Designing a minibinder against the quinol monooxygenase YgiN

How does a small helical protein grip a surface where greasy side chains, charges of both signs and bare backbone lie side by side? It has to cover the hydrophobic patches while finding partners for the polar groups it takes away from water. That is the problem posed by this site on YgiN, a quinol monooxygenase from Burkholderiaceae, where a helical stretch runs beside a beta strand.

Here is the target: MQAKIAVIGTLRISPQQVRKVIPHLRTLIEASRLHEGCIAYDVAEDCFEPGVIRVSEIWNDRECLESHISHPDVQPWHAALRSFDVLESRYVVLEVSGANVI

And here is our starting binder, 88 residues long: HDVLDDVEDDELDEAIGFLLHLADYGRPGLPRAEKRAFFRRARAAKTPAEKRALARDMVRAFRRVMSPAELDRIMRTYLRNYRAGRAQ

Here is the predicted structure of the unmutated complex.
């Protein structure tokens, strides 16, 4: 399997809001994993920094990633992004020559 | 023609959320400080005029880092999808 897109994301929110954002993240993860070309979609709390959430995604190609962002199923996440105290958001999209999923 | 002229006042919240989501995926290449300011404004905006001004500023920022035709296509596809979901 030759996935061509990897995403490494960091979302910093107010530590007091982490528990409230988790259900929204679960909804986003469940929807994203069903989207065409999604190889991996994982979210974890950082064990050293309160309020920091790490996001890891693997997609077949950039077209699949773009379809995901505009997919109707992610609309609840759009509301969360607007309403929660997002202090920082930084995502890096990596184009790779290939990746083997083992 | 600006696709935001087609966005109704009651659609602005979702449009802003979509633009914030789009900014996270690196394609536009927006500076970190500019993204942070957009998040702060999104939390603070209360009136349709404030929300429309924010959305307009975000679209202007994206036009610095992606082709106008691509941005228009992405936004029109998104708006169409949003409206179709709402009709159900």
């Amino acid at each position: 399997m030759q996935a061509k897109i990897a995403v490494i994301g960091t979302l910093r929110i107010s530590p007091q809001q982490v528990r409230k954002v988790i259900p929204h993240l679960r909804t986003l993860i469940e929807a994203s994993r069903l989207h065409e070309g999604c190889i991996a979609y994982d979210v974890a709390e950082d064990c050293f920094e309160p309020g920091v959430i790490r996001v890891s995604e693997i997609w077949n190609d950039r077209e699949c990633l773009e379809s995901h962002i505009s997919h109707p199923d992610v609309q609840p996440w759009h509301a969360a992004l607007r309403s929660f105290d997002v202090l920082e958001s930084r995502y890096v999209v990596l184009e790779v020559s290939g990746a083997n999923v083992i | 023609h600006d696709v935001l002229d087609d966005v109704e006042d009651d659609e602005l919240d979702e449009a802003i959320g979509f633009l914030l989501h789009l900014a996270d995926y690196g394609r536009p290449g927006l500076p970190r400080a500019e993204k942070r300011a957009f998040f702060r404004r999104a939390r603070a905006a209360k009136t349709p005029a404030e929300k429309r001004a924010l959305a307009r500023d975000m679209v202007r920022a994206f036009r610095r880092v992606m082709s106008p035709a691509e941005l228009d296509r992405i936004m029109r596809t998104y708006l169409r999808n949003y409206r179709a979901g709402r009709a159900q």

Every structure and outcome here reflects a computed view of the interface, and none comes from a laboratory. Each mutant is made from the best binder so far, the working design, and compared with it.

1. We begin by changing binder Lys35 to Leu. What happens to predicted binding is that it stays about where it was. The lysine, in helix 2, hydrogen-bonds to the backbone of target Ser89, which the leucine only grazes. That bond seems to be worth little, and we stay with the starting design.

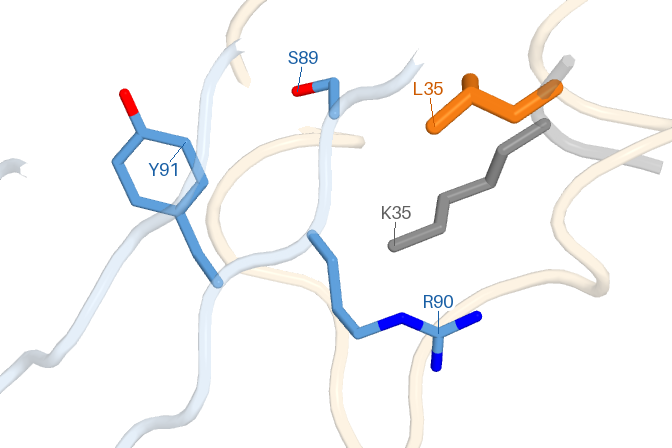
Lys35 to Leu beside target Ser89, Arg90 and Tyr91, with the old side chain gray, the new one orange and the target's residues blue. Here and below, any dashes link polar atoms that lie close in one sampled model; the text follows the consensus of the predictions, so the two can differ.

2. With Tyr78 changed to His in helix 4, the binder is predicted to far outbind the working design. The tyrosine just brushes target Ser70 and the target's own His78. The histidine does likewise, also skimming target Gln75, while binder Phe18 and His21 lose some packing. These contacts do not explain so large a gain. The mutant becomes our working design.

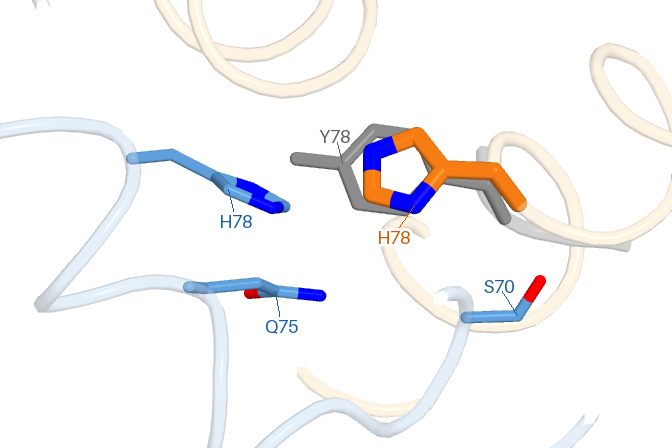
Binder Tyr78 to His, near target Ser70, Gln75 and His78.

3. The Arg36 to Tyr mutant is modelled as a worse binder than the working design. This helix 2 position trades its contact with target Leu87 for Glu88 and Ser89, including a hydrogen bond to the Ser89 backbone. Meanwhile, binder Arg32 loses its salt bridge to target Glu88. Poorer charge pairing may outweigh the new bond, and we keep Arg36.

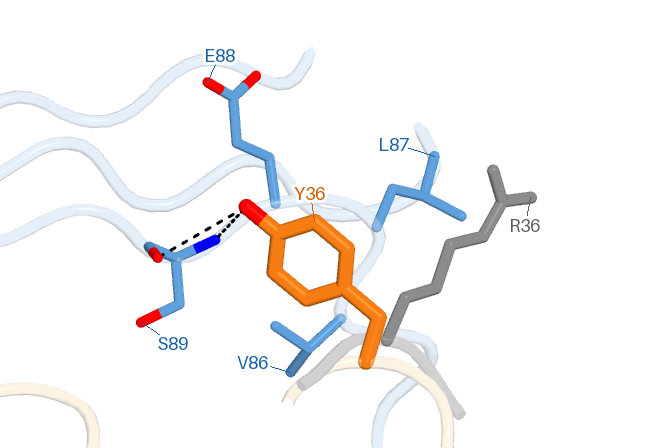
Arg36 to Tyr, alongside target Val86, Leu87, Glu88 and Ser89.

4. For Arg36 to Met together with Arg43 to Gln, both in helix 2, the computed affinity declines steeply. The methionine lies along target Val86 through Ser89. The glutamine bonds to the backbone of target Phe84, but the arginine's salt bridge to target Asp85 is gone, and binder Leu20 no longer rests against target Leu81 and Arg82. Removing positive charge again looks costly, though we cannot divide the blame. We take neither change.

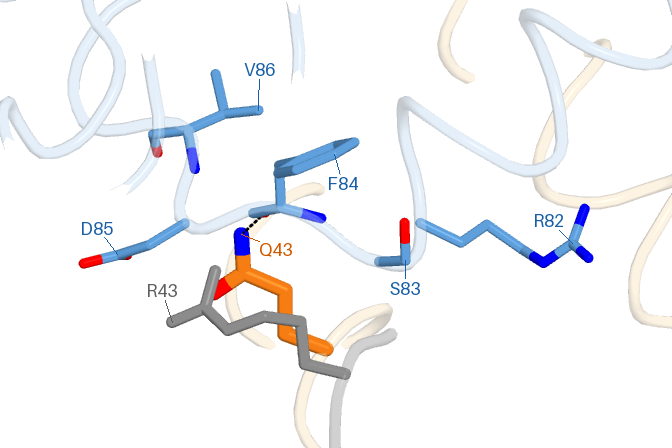
Arg43 to Gln, with the target stretch from Arg82 to Val86.

5. Now combine Glu14 to Asp, Met75 to Gln and His78 to Tyr. Relative to the working design, these make the predicted interaction much weaker. No reliable binding geometry emerges, so we have only the old contacts to reason from. In helix 1, binder Glu14 hydrogen-bonds to target His78, which a shorter aspartate might not reach. In helix 4, Met75 has no lasting contact, while restoring Tyr78 reverses an earlier gain. We discard the combination.

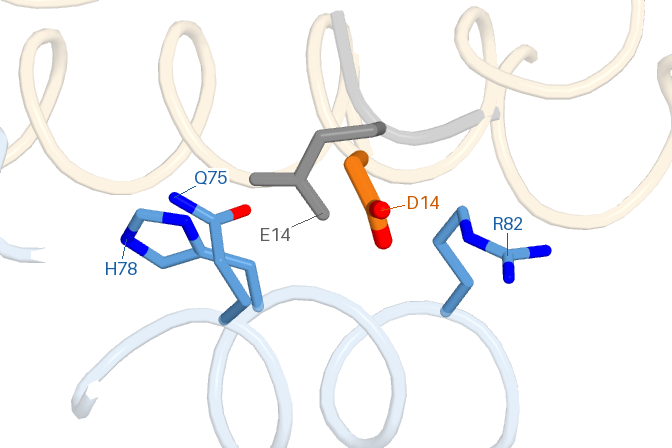
Glu14 to Asp, near target Gln75, His78 and Arg82.

6. What happens with Asp13 to Glu and Ile16 to Arg, both in helix 1, is that predicted binding goes down sharply. Both original residues lean against target Arg82. The glutamate adds a salt bridge to it, but the new arginine sets a positive charge right beside it. Repulsion is a plausible culprit, although neither change is tested alone. The working design stands.

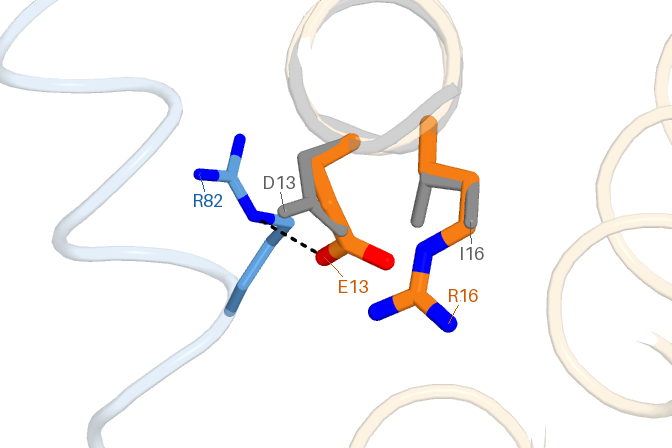
Asp13 to Glu and Ile16 to Arg, around target Arg82.

7. With Asp24 changed to Tyr at the end of helix 1, the binder is expected to roughly match the working design. The aspartate hydrogen-bonds to target Ser89 and touches Tyr91. The tyrosine reaches further, to target Leu11 and Leu81, bonds to Trp77, and pairs backbone to backbone with Tyr91. But binder Tyr25 and Phe39 each give up some packing, so gains and losses may cancel. We leave this change behind.

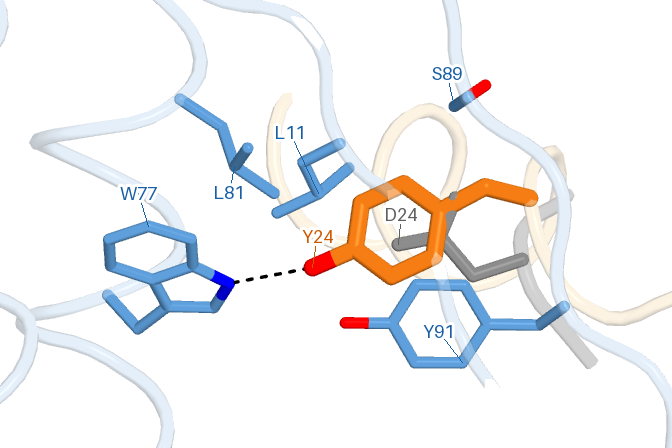
Asp24 to Tyr, among target Leu11, Trp77, Leu81, Ser89 and Tyr91.

8. The mutant carrying Asp24 to Ser and Arg64 to Lys is predicted to be a better binder than the working design. Serine keeps the hydrogen bond to target Ser89, nestles against it, and adds a backbone bond with target Tyr91. Tyr24 makes that backbone bond too, so serine's advantage may be making it without the bulk. Binder position 64, in helix 3, has no stable contact either way, though we cannot exclude a contribution. Both changes go forward.

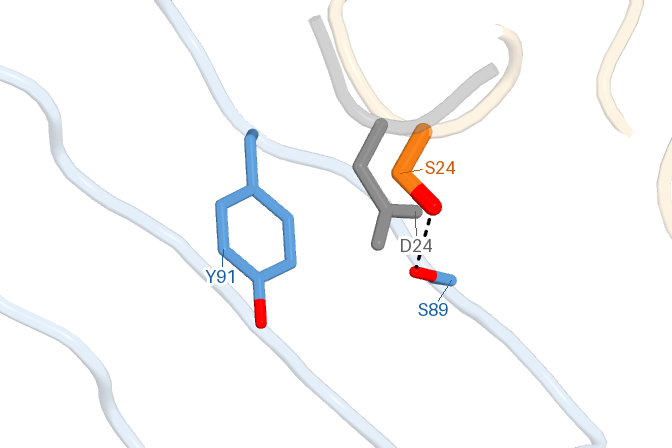
Asp24 to Ser, beside target Ser89 and Tyr91.

9. For Asp72 to Glu, Met75 to Gln and Gly85 to Glu, all in helix 4, the modelled affinity improves. The first two positions have no persistent hold on the target before or after. Glu85 supplies a side chain that meets target Pro72, and binder His78 settles against target Ser70. A better-seated helix could be the reason, and we adopt all three.

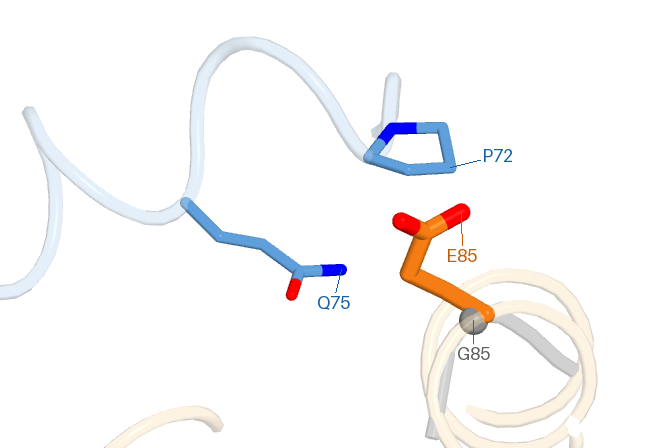
Gly85 to Glu, near target Pro72 and Gln75.

10. Relative to the working design, Val65 to Thr makes the computed interaction neither noticeably stronger nor weaker. These side chains have similar shapes, and neither engages the target consistently from helix 3. We keep the valine.

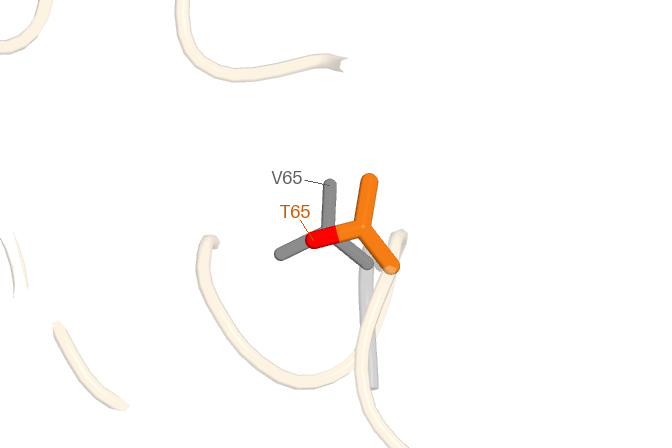
Val65 to Thr, with no target residue near enough to draw.

11. Take Glu14 to Arg, Tyr25 to Asn and Glu85 to Tyr together. What happens to predicted binding is that it goes a long way down. Binder Tyr25, in the loop after helix 1, fits among target Val7, Leu65, Ile69, Tyr91 and Val93. Asparagine keeps its hydrogen bond to target Glu57 but, of that cluster, touches only Tyr91. Arg14 abandons target Gln75 and His78 for Ala79, and Tyr85 shifts from target Pro72 to Gln75. Lost hydrophobic burial and the lost His78 bond are both likely costs. None of these changes stays.

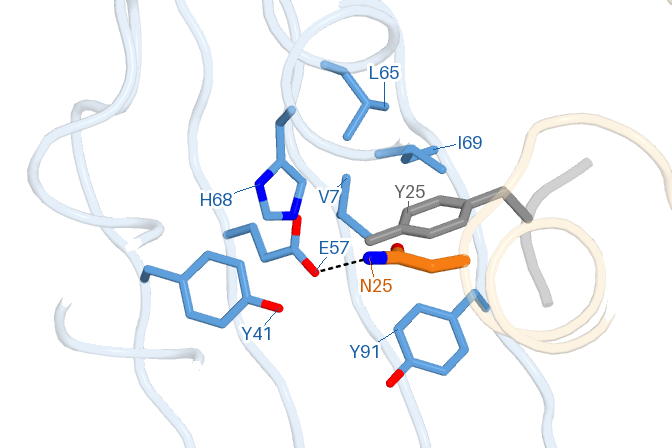
Tyr25 to Asn, amid target residues including Val7, Glu57, Leu65, Ile69 and Tyr91.

12. With Glu14 to Phe, Gly17 to Leu and Leu22 to Lys in helix 1, the binder is predicted to fall far short of the working design. Its placement on the target becomes uncertain, so any explanation is tentative. Phenylalanine cannot reproduce the glutamate's hydrogen bond. Leucine may crowd the spot where Gly17 skims target His78, Leu81 and Arg82, and lysine could bring charge near target Ile69. We set the mutant aside.

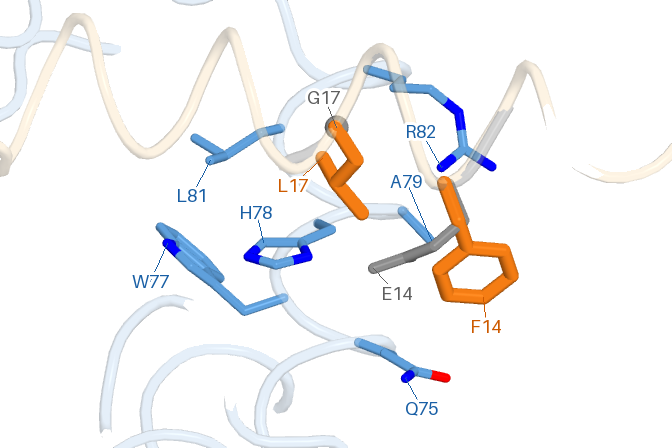
Glu14 to Phe and Gly17 to Leu, laid onto the earlier design's pose near target Gln75, His78, Leu81 and Arg82.

13. The mutant pairing Tyr25 to Asn with Phe39 to Trp is modelled as a much worse binder than the working design. It too lacks a dependable bound structure. We again remove the loop's aromatic ring, and we enlarge the helix 2 ring that sits on target Leu81, Val86 and Ser89. Either could spoil the fit, and both original residues remain.

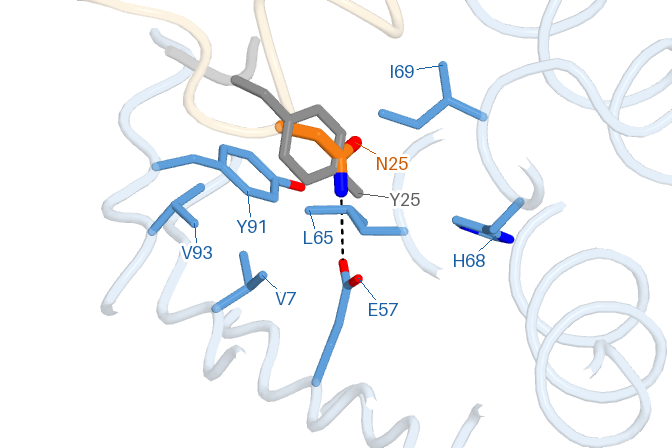
Tyr25 to Asn, with target residues including Val7, Glu57, Ile69, Tyr91 and Val93.

14. For Phe62 to Arg with Thr77 to Glu, the predicted affinity improves. In helix 4, the threonine hardly reaches target Ser70, whereas the longer glutamate hydrogen-bonds to it. Binder position 62, in helix 3, has no regular target partner in either form. Elsewhere, binder Gly26 gains a backbone bond with target Tyr91, Leu22 meets target Ile69, and Arg27 meets target Val93. The benefit may come from this broader settling, and we carry both changes forward.

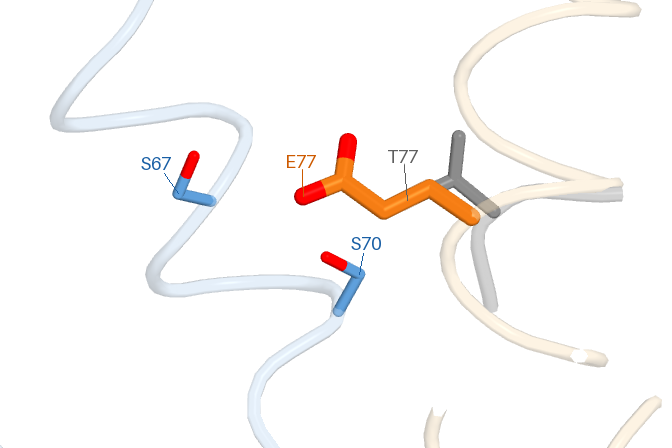
Thr77 to Glu, beside target Ser67 and Ser70.

15. Relative to the working design, Glu14 to Gln makes the modelled interaction far weaker. This lone change preserves size while removing charge. The glutamine bonds to the backbone of target Gln75 but lets go of target His78, and binder His21 loses its packing against target Leu81. The inference is that His78 favors a carboxylate at glutamate's reach, which also fits the mutants containing Asp, Arg or Phe here. Glu14 stays.

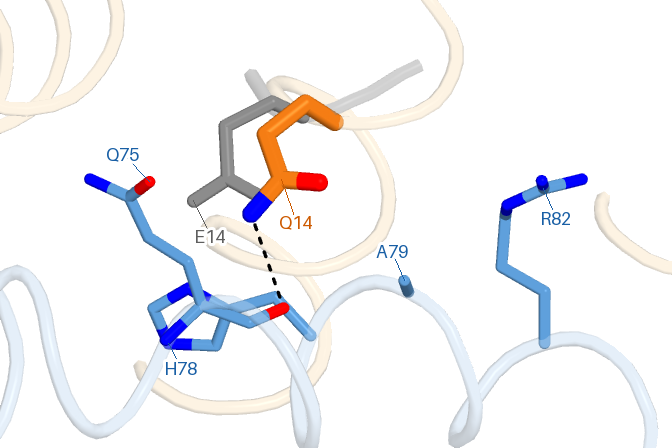
Glu14 to Gln, near target Gln75, His78, Ala79 and Arg82.

16. What happens with Asp13 to Leu and Phe18 to Ile is that expected binding drops a great deal. Both helix 1 positions keep their target partners, Arg82 for the first and Ile69, Ser70 and His78 for the second. Further along, however, binder His21 loses target Trp77, and Tyr25 loses target Val7 and its bond to Glu57. The helix may sit differently, or the missing charge near Arg82 may matter. We keep neither change.

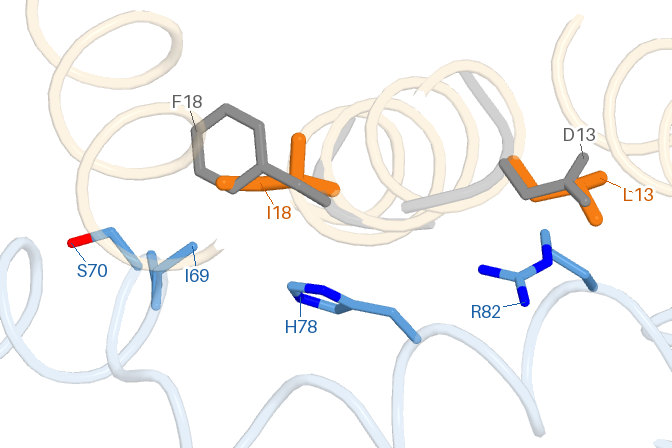
Phe18 to Ile and Asp13 to Leu, with target Ile69, Ser70, His78 and Arg82.

The best design overall is therefore mutant 14, which carries Asp24 to Ser, Phe62 to Arg, Arg64 to Lys, Asp72 to Glu, Met75 to Gln, Thr77 to Glu, Tyr78 to His and Gly85 to Glu. Its interface is modelled with confidence, and it is predicted to bind far better than the start.

Here is its sequence: HDVLDDVEDDELDEAIGFLLHLASYGRPGLPRAEKRAFFRRARAAKTPAEKRALARDMVRARRKVMSPAELERIQREHLRNYRAERAQ

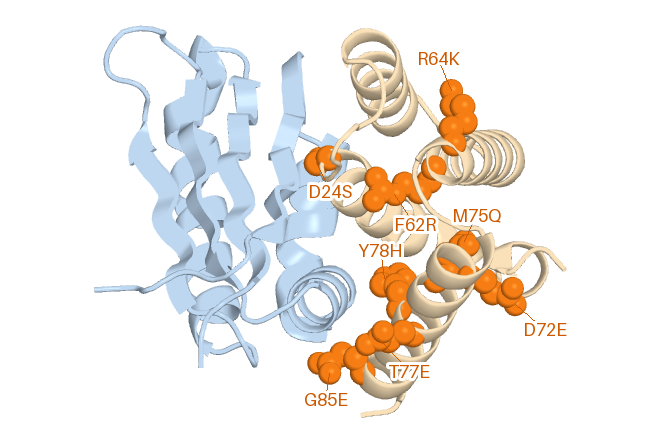
The whole final complex, with the target pale blue, the binder pale orange and side chains that differ from the start as orange spheres.

So what does this target want? The predictions favor an interface carried by binder helix 1 and the following loop: glutamate at 14 and histidine at 21 bonding to target His78, hydrophobic side chains at 16, 18 and 20, and tyrosine at 25 filling the cluster around target Ile69 and Tyr91. A small serine at binder position 24 appears to suit backbone pairing with the target's strand. On the binder's flanks, they favor Phe39, helix 2 arginines near target Asp85 and Glu88, and histidine over tyrosine at 78. Glutamates at 77 and 85 reach target Ser70 and Pro72, though each arrives with other changes.

The predictions argue most directly against replacing binder Glu14 or putting tyrosine at 36. Less certainly, because the changes come in groups, they disfavor shrinking binder Phe18 or Tyr25, adding bulk at Gly17, and placing positive charge beside target Arg82. And extra contacts at one position need not improve predicted binding when neighboring residues lose theirs.